# Substitutions in a minibinder against a Xanthomonas zinc finger protein

The starting design is an 89-residue minibinder that rests its second and third helices on strands and loops of its target, a zinc finger CHC2-type domain-containing protein from Xanthomonas.

Target sequence: MGKKFSNEQLEILRSIPLTDALDQLGLYWKADRDYKPRGAKEGKRYFVSMDEKVFELQVTGMKWFDMQTKKGGGGAIDLVMYLYDVDFVAAVKKLLHLPKKGL

Starting design: NIKIMAAKKIVAILKKVTAKVKNKKSIKILKGNIDRAIALVKVAASPKSSKDAVHRAKMRVITATDFLLQKGIISKKDHKKVMKLLNKI

Here is the predicted structure of the unmutated complex.
């Protein structure tokens, strides 16, 4: 008997661009303007500050990879689980209870 | 070596700021950035470091230093001093 999320809610959350998710969470981040991706010409590099930690993320579309820990995932829910070290339900709640940006 | 000296000065400034701060969470955040600044000294001093390795270490210090300002943990004056030194690296 747990909380239930509709498939539609989850689909919307899984489609949020990763930098939009960071903005909605109020996380401080910077794009690395000088990054030149090796092999993948559309890849981006972002640095995210969270308290005492700085995450270095390589991002291609919805895929993300932490260059320092060598852990990766897909989409905003996985990213929130990783950044906040929380389970799926907590990550979904964080994303659902945020003000939407730019619609 | 101008880059190494600039990075060492950043370490010194962050340590000085940390000594004035009493909030335990703020101290932890500052110590994380001191560790990043020390890592920047080491990367800048190593002849084997690529330009990207130095740049990434610099970006980690920049990002956390801007976060410290956003949270009010460092003053605008100290933030400006650190950023000026970062520009030399």
């Amino acid at each position: 008997m747990g909380k239930k999320f509709s498939n539609e809610q989850l689909e919307i959350l899984r489609s949020i661009p990763l930098t939009d998710a960071l903005d909605q969470l109020g996380l401080y981040w910077k794009a690395d303007r000088d990054y030149k991706p090796r092999g993948a010409k559309e890849g981006k590099r972002y640095f995210v500050s969270m308290d005492e930690k700085v995450f270095e993320l390589q991002v291609t579309g919805m895929k993300w990879f932490d260059m320092q820990t060598k852990k990766g995932g897909g989409g905003a829910i996985d990213l929130v689980m990783y950044l906040y070290d929380v389970d799926f339900v907590a990550a979904v709640k964080k994303l659902l209870h945020l003000p939407k940006k730019g619609l | 070596n101008i880059k190494i000296m600039a990075a060492k000065k950043i370490v010194a400034i962050l340590k000085k700021v940390t000594a004035k701060v009493k909030n335990k969470k703020s101290i932890k955040i500052l110590k994380g950035n001191i560790d990043r600044a020390i890592a920047l000294v080491k990367v800048a001093a190593s002849p084997k470091s690529s330009k990207d390795a130095v740049h990434r270490a610099k970006m980690r210090v920049i990002t956390a230093t801007d976060f410290l300002l956003q949270k009010g943990i460092i003053s605008k004056k100290d933030h400006k001093k650190v950023m000026k030194l970062l520009n030399k690296i």

Helix 2 meets the target's acidic Asp51–Glu52 loop. Helix 3 covers target Tyr28, Phe47 and Val54 and forms salt bridges around them. All structures and outcomes here are computed predictions, untested by experiment. Each candidate is compared with the parent sequence, the best design so far.

## R36H/D66Q

Q: How would R36H/D66Q change the binder's engagement with the target?

A: It greatly weakens predicted engagement. In the parent, Arg36 hydrogen-bonds to the backbone of target Glu52, while Asp66 bonds to target Tyr28 and pairs with Lys30. Histidine's shorter reach or glutamine's lack of charge may be responsible, but the model finds no reliable placement for the candidate.

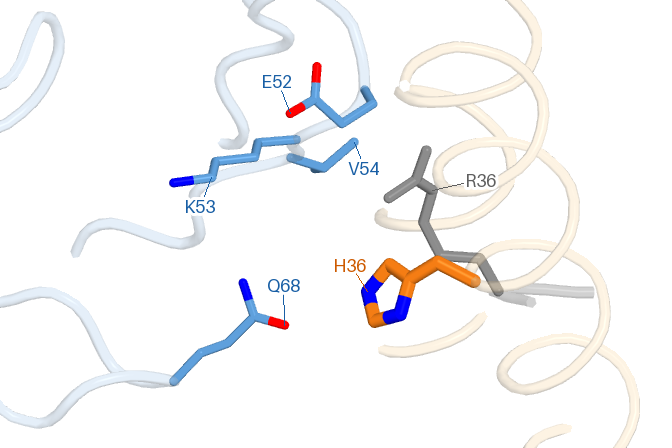
R36H overlaid on the parent's pose near target Glu52 and Val54, with the old side chain gray, the new one orange and target residues blue. The close-ups each come from a single predicted structure, whose polar contacts are dashed; some don't hold up in repeat predictions, and the text doesn't count them.

## K28R/A64E

Q: What is the effect of K28R/A64E on binding?

A: Unfavourable: predicted binding suffers badly, and the new contacts are uncertain. Arginine keeps the charge with which binder Lys28 pairs with target Glu52. Binder Ala64 only grazes target Ser49 and Val54, and a glutamate there might be repelled by the acidic loop.

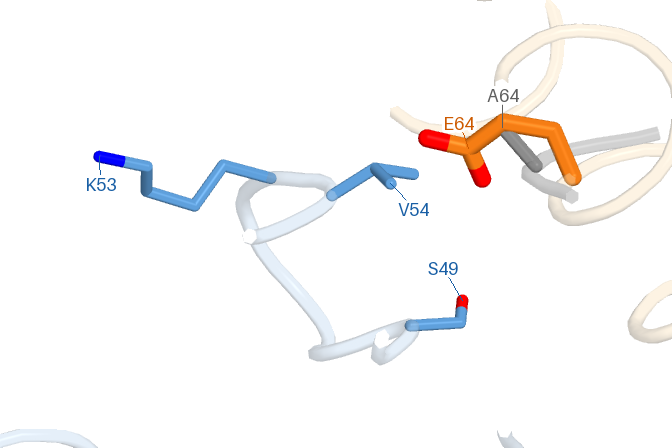
A64E beside target Ser49, Lys53 and Val54.

## K25R/R56H/Q70M

Q: True or false: K25R/R56H/Q70M would outperform the parent sequence.

A: False, it is expected to fall far short. The parent's Lys25 and Arg56 form salt bridges with target Asp51 and Glu56 respectively, and its Gln70 rests against target Tyr28. A mostly neutral histidine probably forfeits the Glu56 bridge, though no dependable structure shows this.

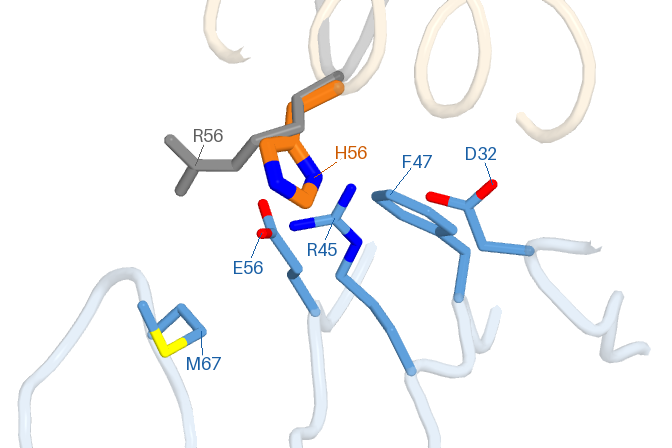
R56H overlaid on the parent's pose near target Arg45, Phe47 and Glu56.

## I29Y/D52E/T63F

Q: Is I29Y/D52E/T63F a gain or a loss for binding?

A: A large predicted loss, with no clear binding arrangement. Binder Ile29 touches target Asp51, binder Asp52 pairs with target Arg45, and binder Thr63 nestles against target Tyr28 and Phe47. Glutamate preserves the charge, but two new aromatic rings may crowd the interface.

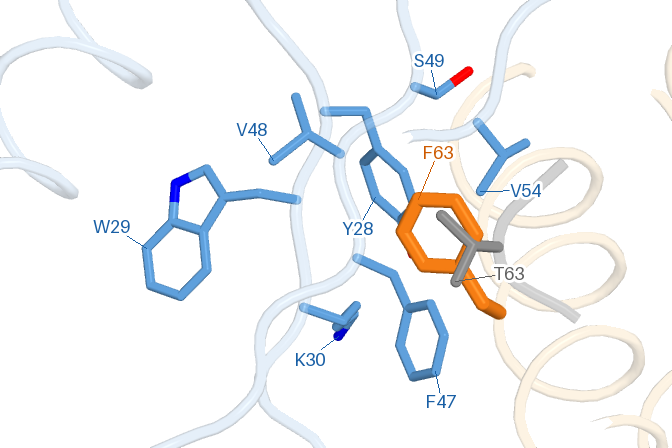
T63F among target Tyr28, Lys30, Phe47 and Val54.

## R36H/R60L/F67L

Q: How would R36H/R60L/F67L alter engagement?

A: Modelled engagement weakens sharply, and the binder's position becomes uncertain. Besides Arg36, the binder gives up Arg60, which lies across target Phe47 and Val54 and pairs with Glu56, and Phe67, which contacts target Tyr28, Ser49 and Asp51. Leucine supplies neither a charge nor a broad ring, so any of the three substitutions could contribute.

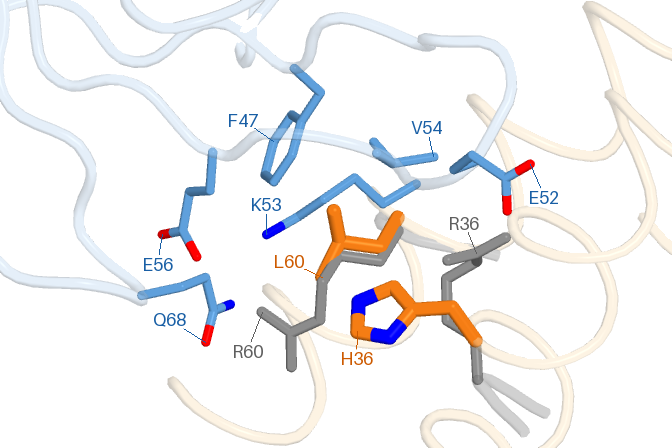
R60L and R36H near target Phe47, Glu52, Val54 and Glu56.

## K28Q/R36Y

Q: How would you characterise the effect of K28Q/R36Y?

A: Favourable: predicted binding improves. Binder Gln28 replaces the salt bridge to target Glu52 with a hydrogen bond. Binder Tyr36 keeps arginine's contact with target Val54, adds Lys53, and bonds to the backbone of Val54 instead of Glu52. Fuller packing along this strand may help, though neither substitution is tested alone. Both enter the parent sequence.

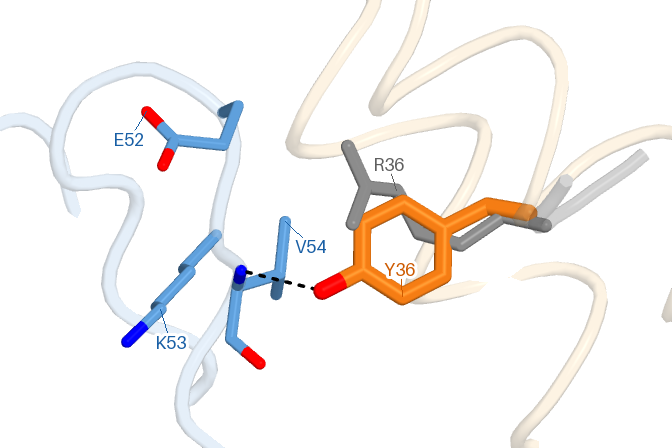
R36Y beside target Glu52, Lys53 and Val54.

## A64Q/F67Y

Q: True or false: A64Q/F67Y would bind better than the parent sequence.

A: False, it is predicted to do far worse. Glutamine enlarges the binder's lightly engaged Ala64, and tyrosine adds a hydroxyl to the ring lying against target Tyr28, Ser49 and Asp51. Without a trustworthy pose, contacts cannot show which matters.

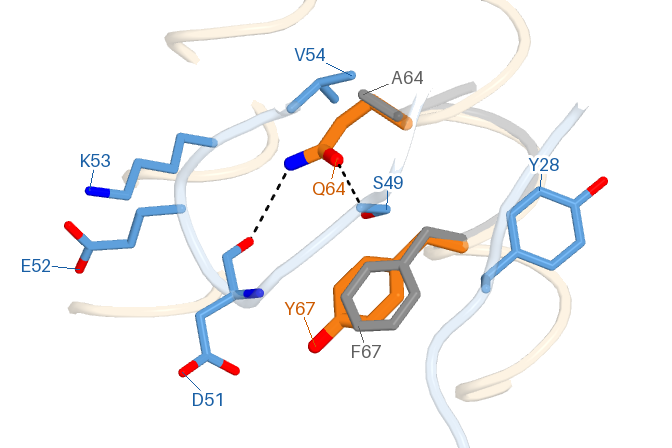
A64Q and F67Y near target Tyr28, Ser49, Asp51 and Val54.

## R56W/R60Y/D66Y

Q: Would you call R56W/R60Y/D66Y a gain or a loss?

A: A heavy loss, by prediction. Bulky aromatics replace both binder arginines that pair with target Glu56 and the aspartate that pairs with target Lys30. Losing these charges plausibly explains why no convincing complex emerges.

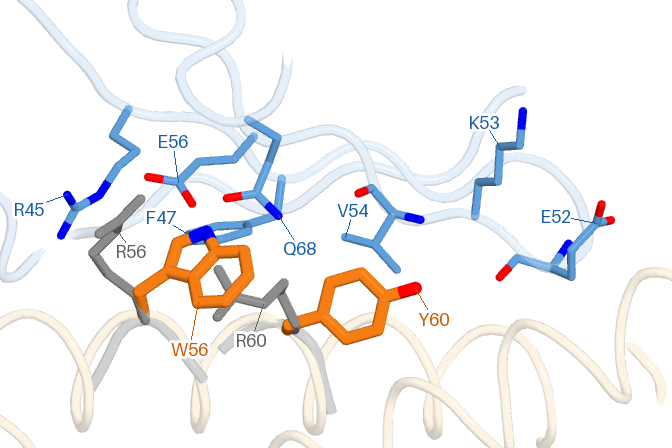
R56W and R60Y overlaid on the parent's pose near target Arg45, Phe47 and Glu56.

## T63V/A64M/F67L

Q: What would T63V/A64M/F67L do to engagement?

A: Computed engagement drops steeply. Binder Val63 adds contacts with target Lys30 and Ser49, and binder Met64 leans on target Val54, but Leu67 loses phenylalanine's contact with target Tyr28. Binder Lys71 takes over the bridge to target Asp51 from Lys25, and binder Gln28 loses its hydrogen bond to target Glu52. The additions apparently fail to offset the losses.

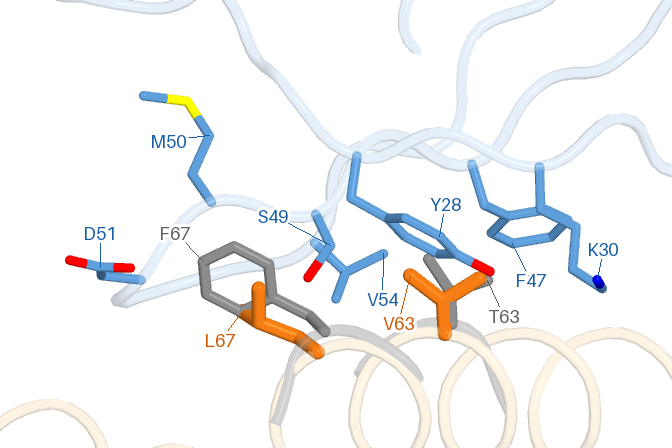
T63V and F67L near target Tyr28, Lys30, Phe47 and Ser49.

## R60Q/A64G

Q: What effect does R60Q/A64G have on binding?

A: Strongly unfavourable in the prediction. Binder Gln60 still covers target Phe47 and Val54, but trades the Glu56 salt bridge for a hydrogen bond to target Gln68. Binder Gly64, like alanine, makes little contact and may loosen the helix. On helix 2, Asn33 gains hydrogen bonds while Lys25 and Gln28 lose their polar links to the acidic loop, seemingly a poor exchange.

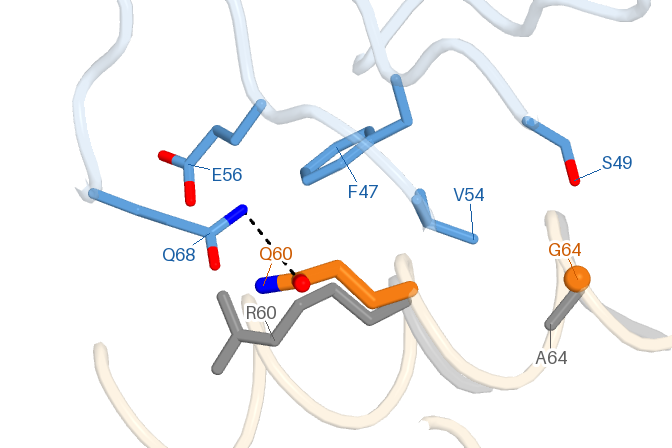
R60Q and A64G near target Phe47, Val54, Glu56 and Gln68.

## K25R/A64G/D66I

Q: True or false: K25R/A64G/D66I would beat the parent sequence.

A: False, it is modelled to underperform by a wide margin. Binder Arg25 pairs with target Glu52 as well as Asp51, and Gly64 remains marginal. Binder Ile66 still touches target Tyr28 but loses aspartate's hydrogen bond to it and the bridge to target Lys30. The binder shifts, perhaps for want of that anchor.

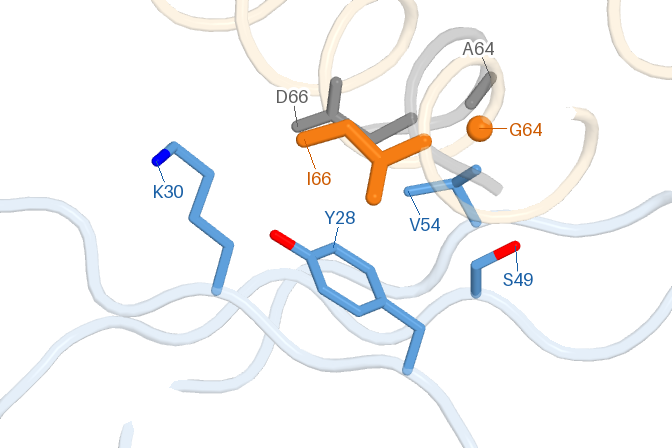
D66I and A64G near target Tyr28, Lys30, Ser49 and Val54.

## R56K/F67E

Q: Does R56K/F67E amount to a gain or a loss?

A: A large computed loss, with the pose unresolved. Lysine keeps binder Arg56's charge but has less reach toward target Glu56. Glutamate replaces binder Phe67's ring with an acid beside target Asp51, probably the harsher change.

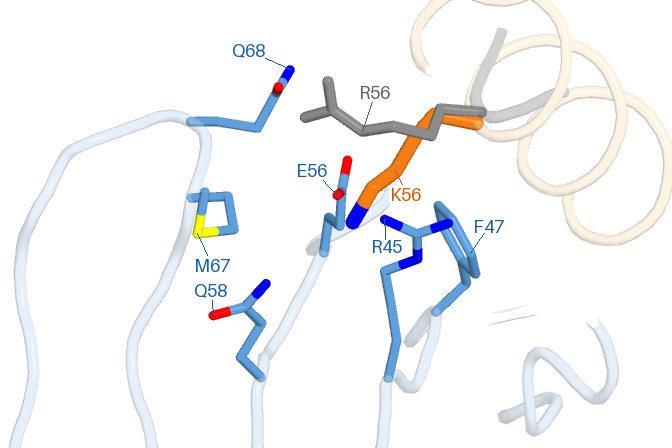
R56K overlaid on the parent's pose near target Arg45 and Glu56.

## Y36F/R56H

Q: How would Y36F/R56H affect engagement?

A: Expected engagement is much weaker, and the new contacts cannot be trusted. Phenylalanine lacks the hydroxyl with which binder Tyr36 bonds to target Val54's backbone, and histidine is a poor stand-in for arginine opposite target Glu56. Either could matter.

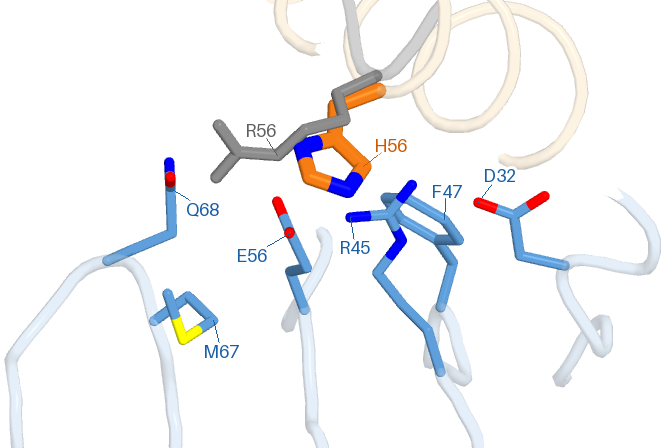
R56H overlaid on the parent's pose near target Asp32, Arg45 and Glu56.

## R56M/Q70S

Q: How does binding respond to R56M/Q70S?

A: Unfavourably: predicted binding suffers greatly, with no secure placement. Methionine removes binder Arg56's like-charge encounter with target Arg45, but also its bridge to target Glu56. Serine may be too short to reach target Tyr28 as binder Gln70 does.

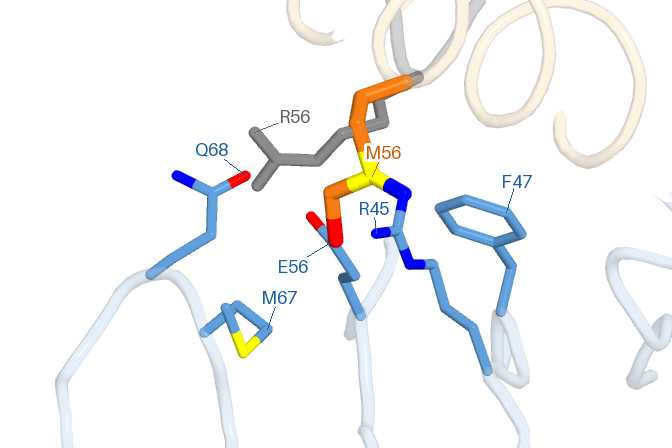
R56M near target Arg45, Phe47 and Glu56.

## K25R/D52I

Q: True or false: K25R/D52I would surpass the parent sequence.

A: False, it is predicted to trail far behind. Binder Arg25 could still pair with target Asp51, whereas isoleucine cannot reproduce binder Asp52's bridge to target Arg45. That is the likelier cost, though the candidate's structure is too uncertain to confirm it.

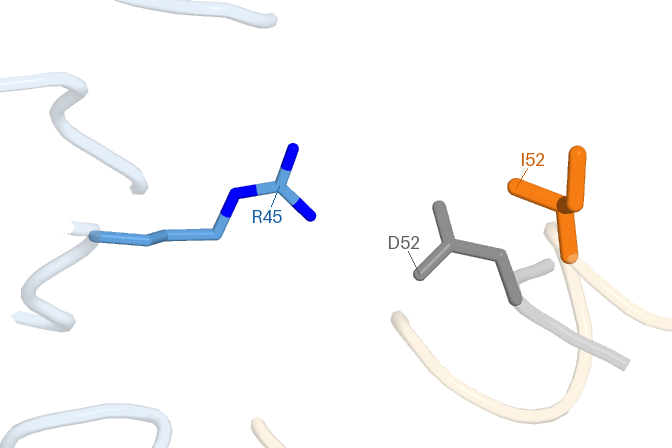
D52I beside target Arg45.

## Y36M/H55Q/A64Q

Q: In your view, is Y36M/H55Q/A64Q a gain or a loss?

A: A predicted gain. Where alanine hardly reaches the target, binder Gln64 hydrogen-bonds to target Ser49 and the Asp51 backbone and rests on Val54. Binder Met36 stays against target Lys53 and Val54 without tyrosine's hydrogen bond, so that bond seems dispensable here. Binder Gln55 keeps histidine's bond to target Asp32 but sheds its packing against Asp32 and Asp34.

Gln64's new bonds are a plausible benefit, which would point to F67Y as the trouble in A64Q/F67Y, but no candidate isolates either. All three substitutions are kept.

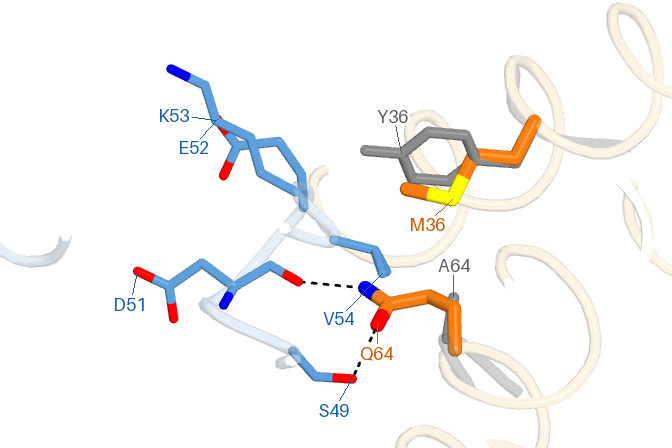
Y36M and A64Q near target Ser49, Asp51, Lys53 and Val54.

## K28Q/R36M/H55Q/A64Q

The best design overall carries these four substitutions. It has a confidently modelled interface and is predicted to bind far better than the starting design.

Final design: NIKIMAAKKIVAILKKVTAKVKNKKSIQILKGNIDMAIALVKVAASPKSSKDAVQRAKMRVITQTDFLLQKGIISKKDHKKVMKLLNKI

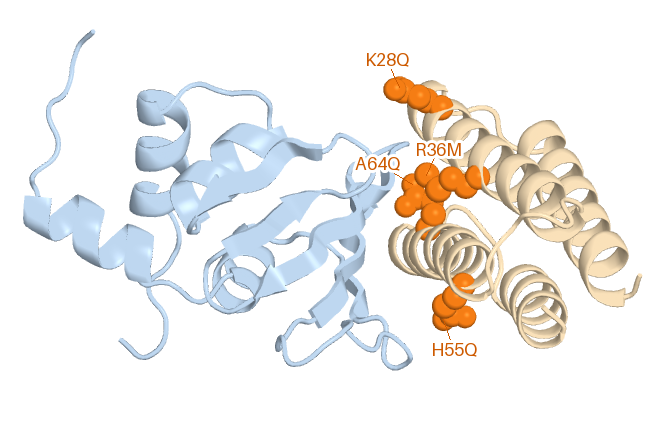
The whole final complex, with the target pale blue, the binder pale orange and side chains that differ from the start as orange spheres.

## What this target wants from a binder

The predictions favour a helix 3 that covers target Tyr28, Phe47 and Val54 with Met59, the long stem of Arg60, compact Thr63 and aromatic Phe67. Around that patch they favour matched charges: binder Lys25 with target Asp51, binder Asp52 with target Arg45, binder Arg56 and Arg60 with target Glu56, and binder Asp66 with target Lys30.

Neutral, hydrogen-bonding glutamines suit binder positions 28, 55 and 64, while position 36 does well with methionine or tyrosine lying along target Lys53 and Val54.

Every candidate combines substitutions, so single-position lessons remain inferences. With that caution, the predictions argue against removing the matched charges, replacing Arg56 or Phe67 even conservatively, putting a large ring at binder position 63, or placing glycine or an acid at 64.